The target is a type II toxin-antitoxin system toxin of the RelE/ParE family, from Bacteroidota: MAKEIIWSKRALKDRFQILEYWINRNQSSSFSKKLDLIFLQKIKLLSLYPHIGKKTNFDSIRIKVVNNYLIFYEISETHIYILSIKDGRQNPMEFKNI

The starting binder is a 118-residue nanobody: EVQLVESGGGLVQAGGSLRLSCAASGSTLSDYPNRWYRQAPGKQRELVASISFAGSTKYVDSVKGRFTISRDNAENTLYLQMNSLKPEDTAVYYCWDLEAYINSPNYWGQGTQVTVSS

Predicted starting complex, target first:
């Protein structure tokens, strides 16, 4: 049964800050619109395939890589919680093995 | 910079109680899943208790019914209430937060020592 996707307040803030950054940098919404569609498409897949993201050392916490962004999420029995979206280039540590 | 500071450990007789605290700075604990781990001498660090983003709690079988994980969002503090302590609970206890992990995957605080005498 598909799990329900829930966005945390922090993940929504991260998402919109990323989109706003590209609008301001490019002076256009074109890339941000494409990027957001990719985010939503890839996150929707987690509803059916919760374990396709990269494992972490912590059970139920996984990372889905989308472009250069790391989407951290938690898997529960009935839900997928989208917790944070980080720029993978600004967070290059252990996550580069993903 | 995220920092996690554990406190509240000590020496206690079997059957006693302790309340551990984890003060977080640089992170908002309620934005993320949080956990307590412990490490006994010569053993690997093991999960003790977790609280999910949604507030659901889980415990390892050896502590169920005795330990309670909670957090105080106003104080930005994670707690572990430990009742009916046993000598096998002796360990250094560590809290865990996802933001601290994101910033530094190998980060752990100093921990707080719990020693349970028979």
């Amino acid at each position: 049964m598909a799990k329900e996707i829930i966005w945390s307040k922090r993940a929504l803030k991260d998402r919109f800050q990323i989109l706003e950054y590209w609008i301001n940098r490019n002076q256009s919404s074109s890339f941000s619109k494409k990027l957001d569609l990719i985010f939503l498409q890839k996150i929707k897949l987690l509803s059916l395939y919760p374990h396709i993201g990269k494992k972490t050392n912590f059970d139920s916490i996984r990372i889905k890589v989308v472009n250069n962004y790391l989407i951290f999420y938690e898997i529960s029995e009935t839900h997928i919680y989208i917790l944070s979206i980080k720029d993978g280039r600004q967070n290059p540590m252990e996550f580069k093995n993903i | 910079e995220v920092q996690l500071v554990e406190s509240g450990g000590g020496l206690v007789q079997a059957g006693g109680s302790l309340r551990l605290s984890c003060a977080a700075s640089g992170s908002t604990l309620s934005d993320y899943p949080n956990r307590w781990y412990r490490q006994a001498p010569g053993k690997q660090r093991e999960l003790v208790a977790s609280i999910s983003f949604a507030g659901s709690t889980k415990y390892v079988d050896s502590v169920k019914g005795r330990f309670t994980i909670s957090r105080d969002n106003a104080e930005n503090t994670l707690y572990l209430q430990m009742n009916s302590l046993k000598p096998e609970d002796t360990a250094v206890y560590y809290c865990w937060d996802l933001e601290a992990y994101i910033n530094s995957p190998n980060y752990w605080g100093q921990g707080t020592q719990v020693t349970v005498s028979s």

Numbering is sequential along each chain, not by an antibody scheme. The structures and binding effects that follow, however plausible, are computed rather than measured.

The site spans target strands carrying Ile61, Phe72, Glu74, Tyr81, Leu83 and Lys86, a loop with Thr56, Phe58 and Asp59, and helical residues including Arg10, Glu94 and Phe95. Each mutant is made from the running best, initially the starting binder, and compared with it.

## Mutant 1: positions 53 and 102

Phe53 to Lys with Ile102 to Glu is predicted to impair binding severely. Phe53, in CDR2, lies against target Ser8, Tyr81 and Leu83, and Ile102, in CDR3, against target Phe72 and Lys86. The mutant cannot be placed reliably on the target. Charges probably suit these largely nonpolar contacts poorly, though either mutation could be responsible.

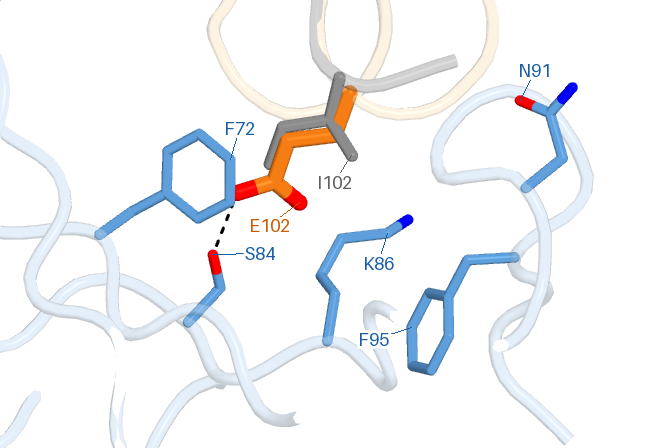
Ile102 to Glu near target Phe72, Lys86 and Phe95, with the old side chain gray, the new one orange and target residues blue. Only one of the repeated predictions is pictured each time, with dashes for its possible hydrogen bonds; the text counts only contacts that most of the models share.

## Mutant 2: positions 101 and 104

With Tyr101 to Trp and Ser104 to Arg in place, both in CDR3, predicted binding is stronger. Trp101 keeps the tyrosine's contacts with target Thr56, Phe58 and Phe95 and adds Phe72 and Ile98. Neither residue at 104 holds a steady contact. The larger ring plausibly covers this hydrophobic patch better, but its effect is not isolated. Both mutations enter the running best.

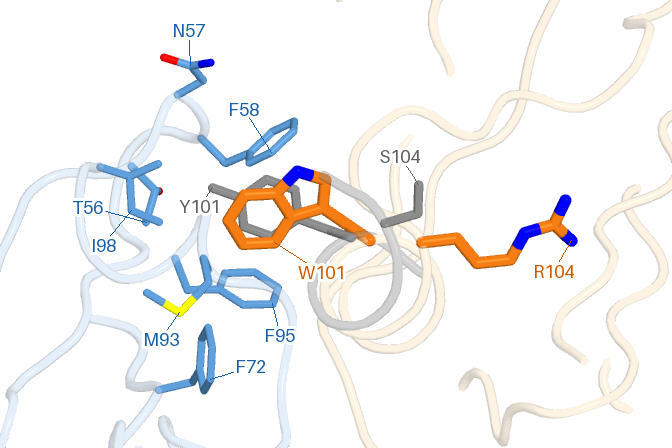
Tyr101 to Trp and Ser104 to Arg, with target Thr56, Phe58, Phe72, Phe95 and Ile98.

## Mutant 3: positions 33 and 98

Bearing Pro33 to Ala and Leu98 to Tyr, the binder is expected to bind far less strongly. Pro33, in CDR1, and Leu98, in CDR3, both rest on target Ile61 and Leu83, with the proline also touching Glu74. No dependable complex emerges. Shrinking one side chain while enlarging the other may spoil their shared fit.

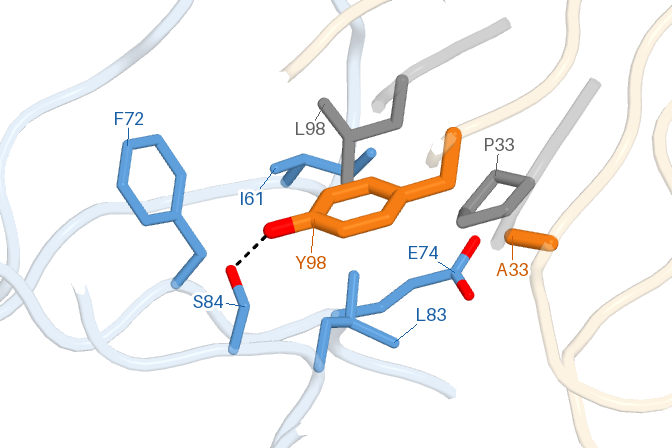
Pro33 to Ala and Leu98 to Tyr, with target Ile61, Glu74 and Leu83.

## Mutant 4: position 33

If Pro33 changes to Thr, predicted affinity falls sharply. Threonine hydrogen-bonds to target Glu74, and binder Arg35 gains a salt bridge there. However, position 33 leaves target Ile61 and Leu83, the Phe53 backbone loses its bond to Glu74, and binder Arg35 and Ala54 come off target Phe58 and Tyr81, respectively. Here the losses apparently outweigh the gains.

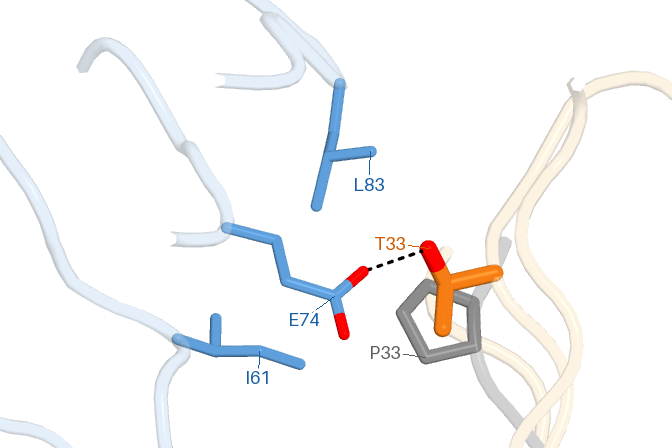
Pro33 to Thr, with target Ile61, Glu74 and Leu83.

## Mutant 5: positions 31 and 52

Asp31 to Asn with Ser52 to Glu weakens modelled binding. In CDR1, Asp31 only grazes target Arg10 and Leu83, and asparagine makes no lasting contact. In CDR2, Ser52 just reaches target Glu74, so glutamate brings two negative charges together. Repulsion is a likely contributor.

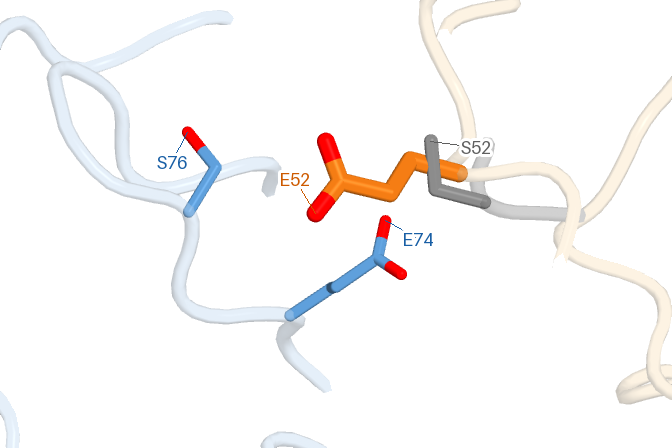
Ser52 to Glu, with target Glu74 and Ser76.

## Mutant 6: position 102

With Ile102 changed to Pro, predicted binding is weaker. Proline gives up target Phe72 and only skims Lys86, Asn91 and Glu94. The binder shifts, and its Tyr32 trades a hydrogen bond to target Arg10 for one to Ser84. Proline's short reach and constrained backbone may both matter.

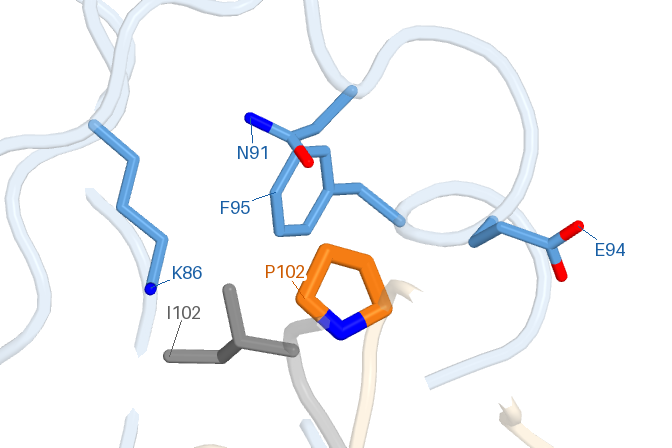
Ile102 to Pro near target Lys86, Asn91, Glu94 and Phe95, with the old binder laid onto the new pose.

## Mutant 7: position 33

Carrying Pro33 to Glu, the binder is predicted to bind much less strongly. Its position on the target becomes uncertain. A carboxylate in proline's place would face hydrophobic target Ile61 and Leu83 and the like charge of Glu74, probably a poor match on both counts.

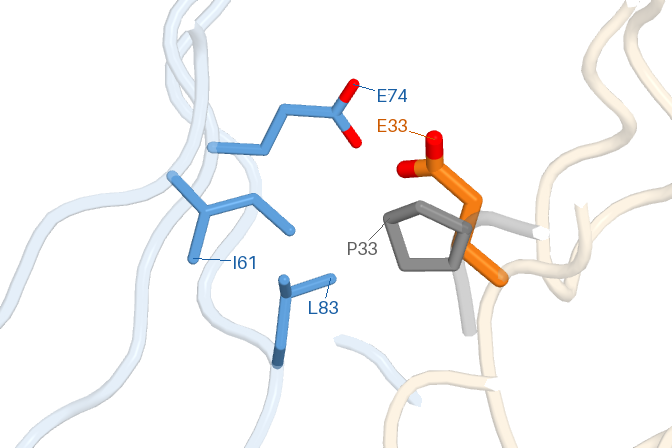
Pro33 to Glu, with target Ile61, Glu74 and Leu83.

## Mutant 8: positions 32 and 105

Given Tyr32 to Ser and Pro105 to Asp, affinity is expected to decrease. Tyr32, in CDR1, hydrogen-bonds to target Arg10 and touches Leu83, while Pro105, in CDR3, sits against target Glu94 and Phe95. Neither replacement keeps a steady contact. Aspartate may be unwelcome near Glu94, but the two effects cannot be separated.

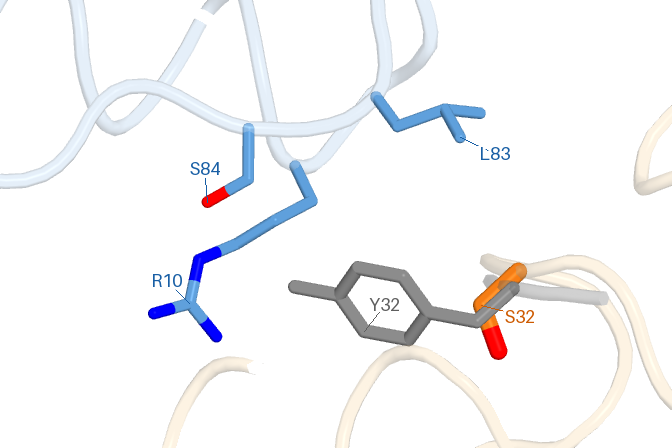
Tyr32 to Ser, with target Arg10, Leu83 and Ser84.

## Mutant 9: positions 54 and 103

Ala54 to Val with Asn103 to Leu impairs predicted binding. In CDR2, valine meets target Tyr81 just as alanine does. In CDR3, leucine loses asparagine's faint contact with target Lys86. The added hydrophobic bulk finds no new partner, and the Phe53 backbone bond to target Glu74 disappears, which may explain the decline.

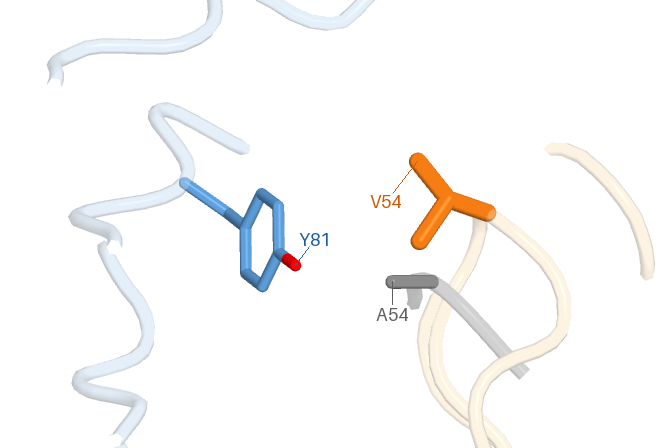
Ala54 to Val, with target Tyr81.

## Mutant 10: positions 32 and 99

With Tyr32 to Ser and Glu99 to Gln in place, modelled binding is stronger. Ser32 again loses the tyrosine's contacts. In CDR3, Glu99's salt bridge to target Arg10 gives way to Gln99 lying against that arginine and hydrogen-bonding to the backbone of target Leu83. An amide can donate a hydrogen bond, which a carboxylate cannot, and this may compensate. Since Ser32 appears in both this mutant and mutant 8, its own contribution is unclear. The running best takes both mutations.

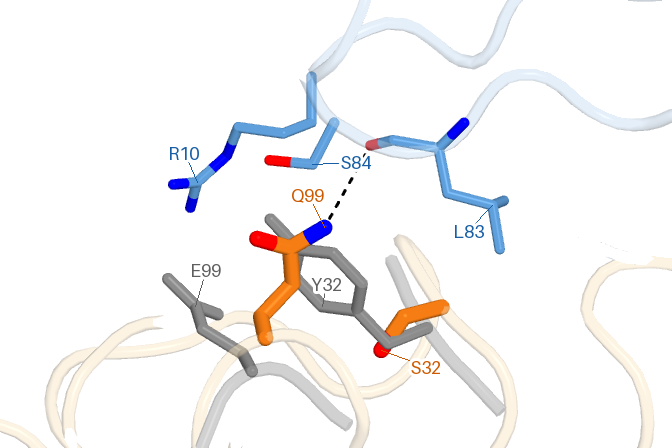
Glu99 to Gln and Tyr32 to Ser, with target Arg10, Leu83 and Ser84.

## Mutant 11: positions 52 and 96

Bearing Ser52 to Trp and Trp96 to Ile, the binder is expected to bind far more weakly. No reliable arrangement of the two proteins is found. Tryptophan may crowd the space beside target Glu74, while isoleucine removes the CDR3 ring that rests on target Phe58.

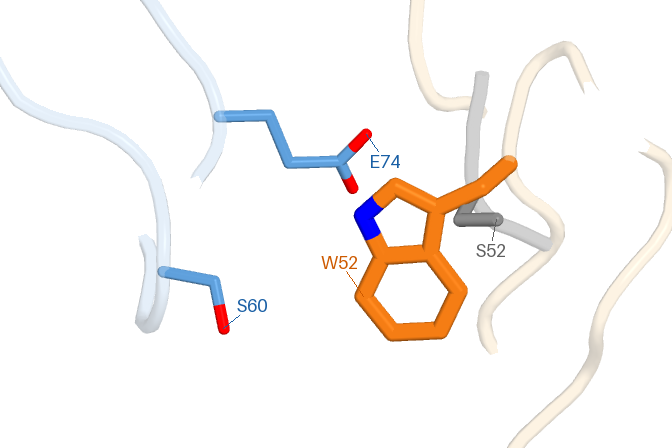
Ser52 to Trp near target Ser60 and Glu74, with the mutant laid onto the earlier design's pose.

## Mutant 12: position 33

If Pro33 changes to Arg, predicted affinity drops steeply. Arginine could in principle pair with target Glu74, yet the mutant finds no convincing position. Its long, charged side chain probably fits badly where proline meets target Ile61 and Leu83.

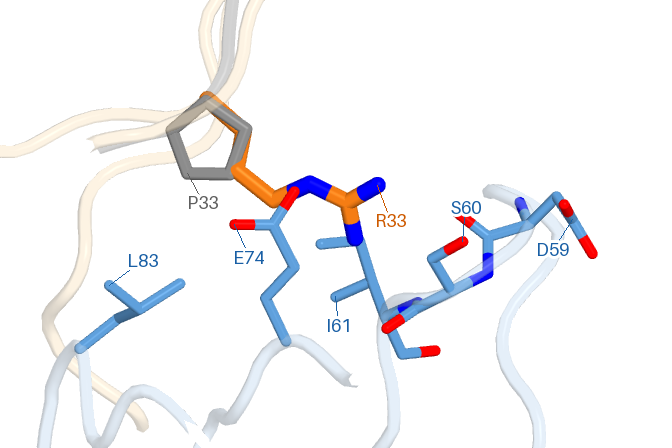
Pro33 to Arg near target Ile61, Glu74 and Leu83, with the mutant laid onto the earlier design's pose.

## Mutant 13: position 33

Pro33 to Thr, made on the current running best, improves predicted binding. Threonine again hydrogen-bonds to target Glu74, with much the same losses as in mutant 4. This time, binder Asp31 also settles against target Lys9 and hydrogen-bonds to the backbone of Lys9 and Arg10.

The two backgrounds differ only by Ser32 and Gln99, so the value of threonine depends on one or both. Perhaps removing the bulky tyrosine lets CDR1 approach the target helix. Thr33 joins the running best.

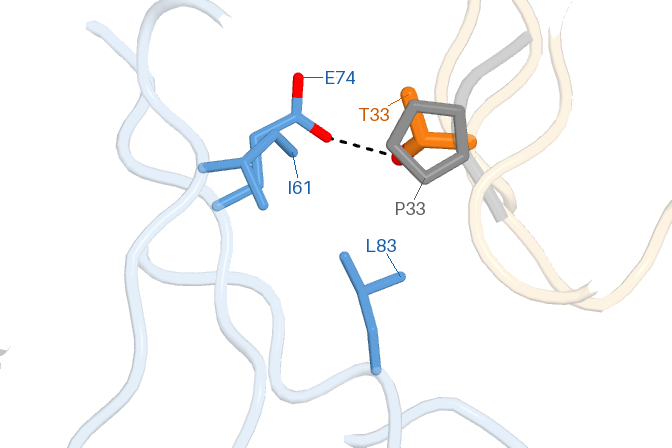
Pro33 to Thr, with target Ile61, Glu74 and Leu83.

## Mutant 14: positions 52 and 101

With Ser52 to Met and Trp101 to Asn in place, predicted binding is much weaker. Methionine keeps the contact that serine now makes with target Tyr81 and adds Glu74. Asparagine only brushes target Phe58 and Ile98, abandoning Thr56, Phe72 and Phe95. Uncovering that hydrophobic patch is the likelier cause, although methionine may contribute.

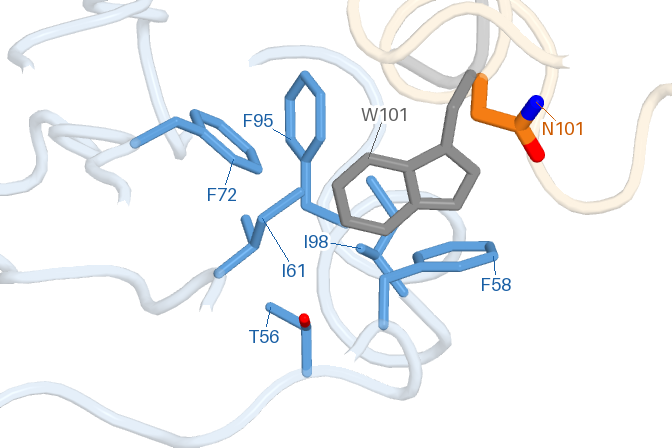
Trp101 to Asn, with target Thr56, Phe58, Phe72, Phe95 and Ile98.

## Mutant 15: position 31

Carrying Asp31 to Thr, the binder is predicted to bind far less strongly. Both hydrogen bonds to the backbone of target Lys9 and Arg10 vanish, leaving slight contact with Ser8 and Arg10. Binder Gln99 also loses its bond to target Leu83. This single mutation suggests that aspartate, well suited to accepting bonds from backbone amides, has become an anchor.

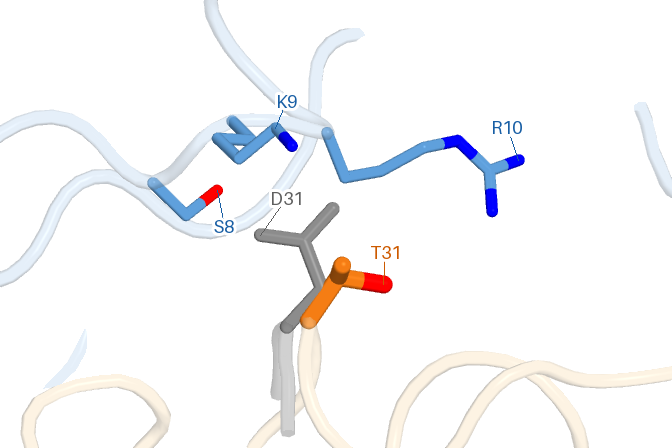
Asp31 to Thr, with target Ser8, Lys9 and Arg10.

## Mutant 16: positions 52 and 102

Given Ser52 to Tyr and Ile102 to Val, expected affinity decreases. Tyrosine touches target Glu74 as well as Tyr81, but binder Lys58 loses a hydrogen bond to target Ser60. The shorter valine keeps target Phe72 and Lys86 but misses Phe95, which isoleucine now reaches. Either change could account for the decline.

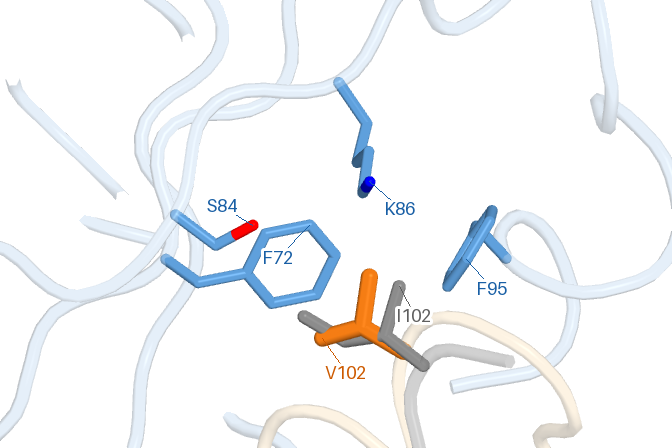
Ile102 to Val, with target Phe72, Lys86 and Phe95.

## The final design

The best design overall is mutant 13, which carries Tyr32 to Ser, Pro33 to Thr, Glu99 to Gln, Tyr101 to Trp and Ser104 to Arg. It is predicted to bind far better than the starting binder, with a confidently modelled interface.

Its sequence is: EVQLVESGGGLVQAGGSLRLSCAASGSTLSDSTNRWYRQAPGKQRELVASISFAGSTKYVDSVKGRFTISRDNAENTLYLQMNSLKPEDTAVYYCWDLQAWINRPNYWGQGTQVTVSS

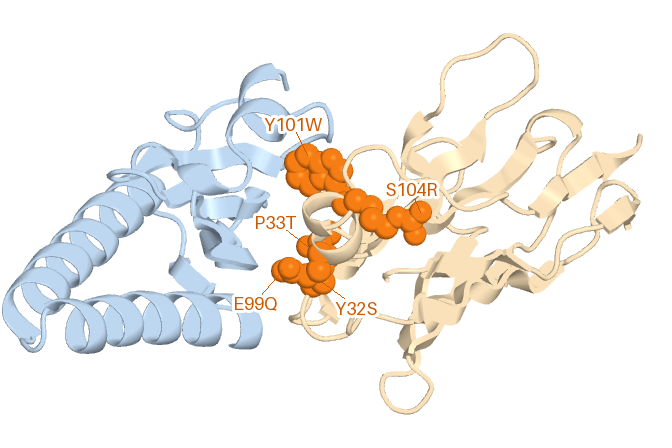
The whole final complex, with the target pale blue, the binder pale orange and side chains that differ from the start as orange spheres.

## What this target wants

The predictions favor a hydrophobic core, with a large aromatic at binder position 101 and isoleucine at 102 covering target Phe72 and Phe95. Binder Tyr37, Trp96, Trp101 and Trp108 surround target Phe58, while binder Phe53 and Leu98 cover target Leu83 and its neighbors.

Around that core, they favor precisely placed polar groups: binder Asp31 at the backbone of target Lys9 and Arg10, Gln99 at the backbone of target Leu83, and Thr33 and Arg35 at target Glu74. Threonine at 33 is favored only in the design that already has Ser32 and Gln99.

They argue against long charged residues at 33, acids near target Glu74, charges in the hydrophobic contacts, and smaller side chains at 101 or 102. Serine also looks safest at 52, although every larger replacement there comes with a second mutation.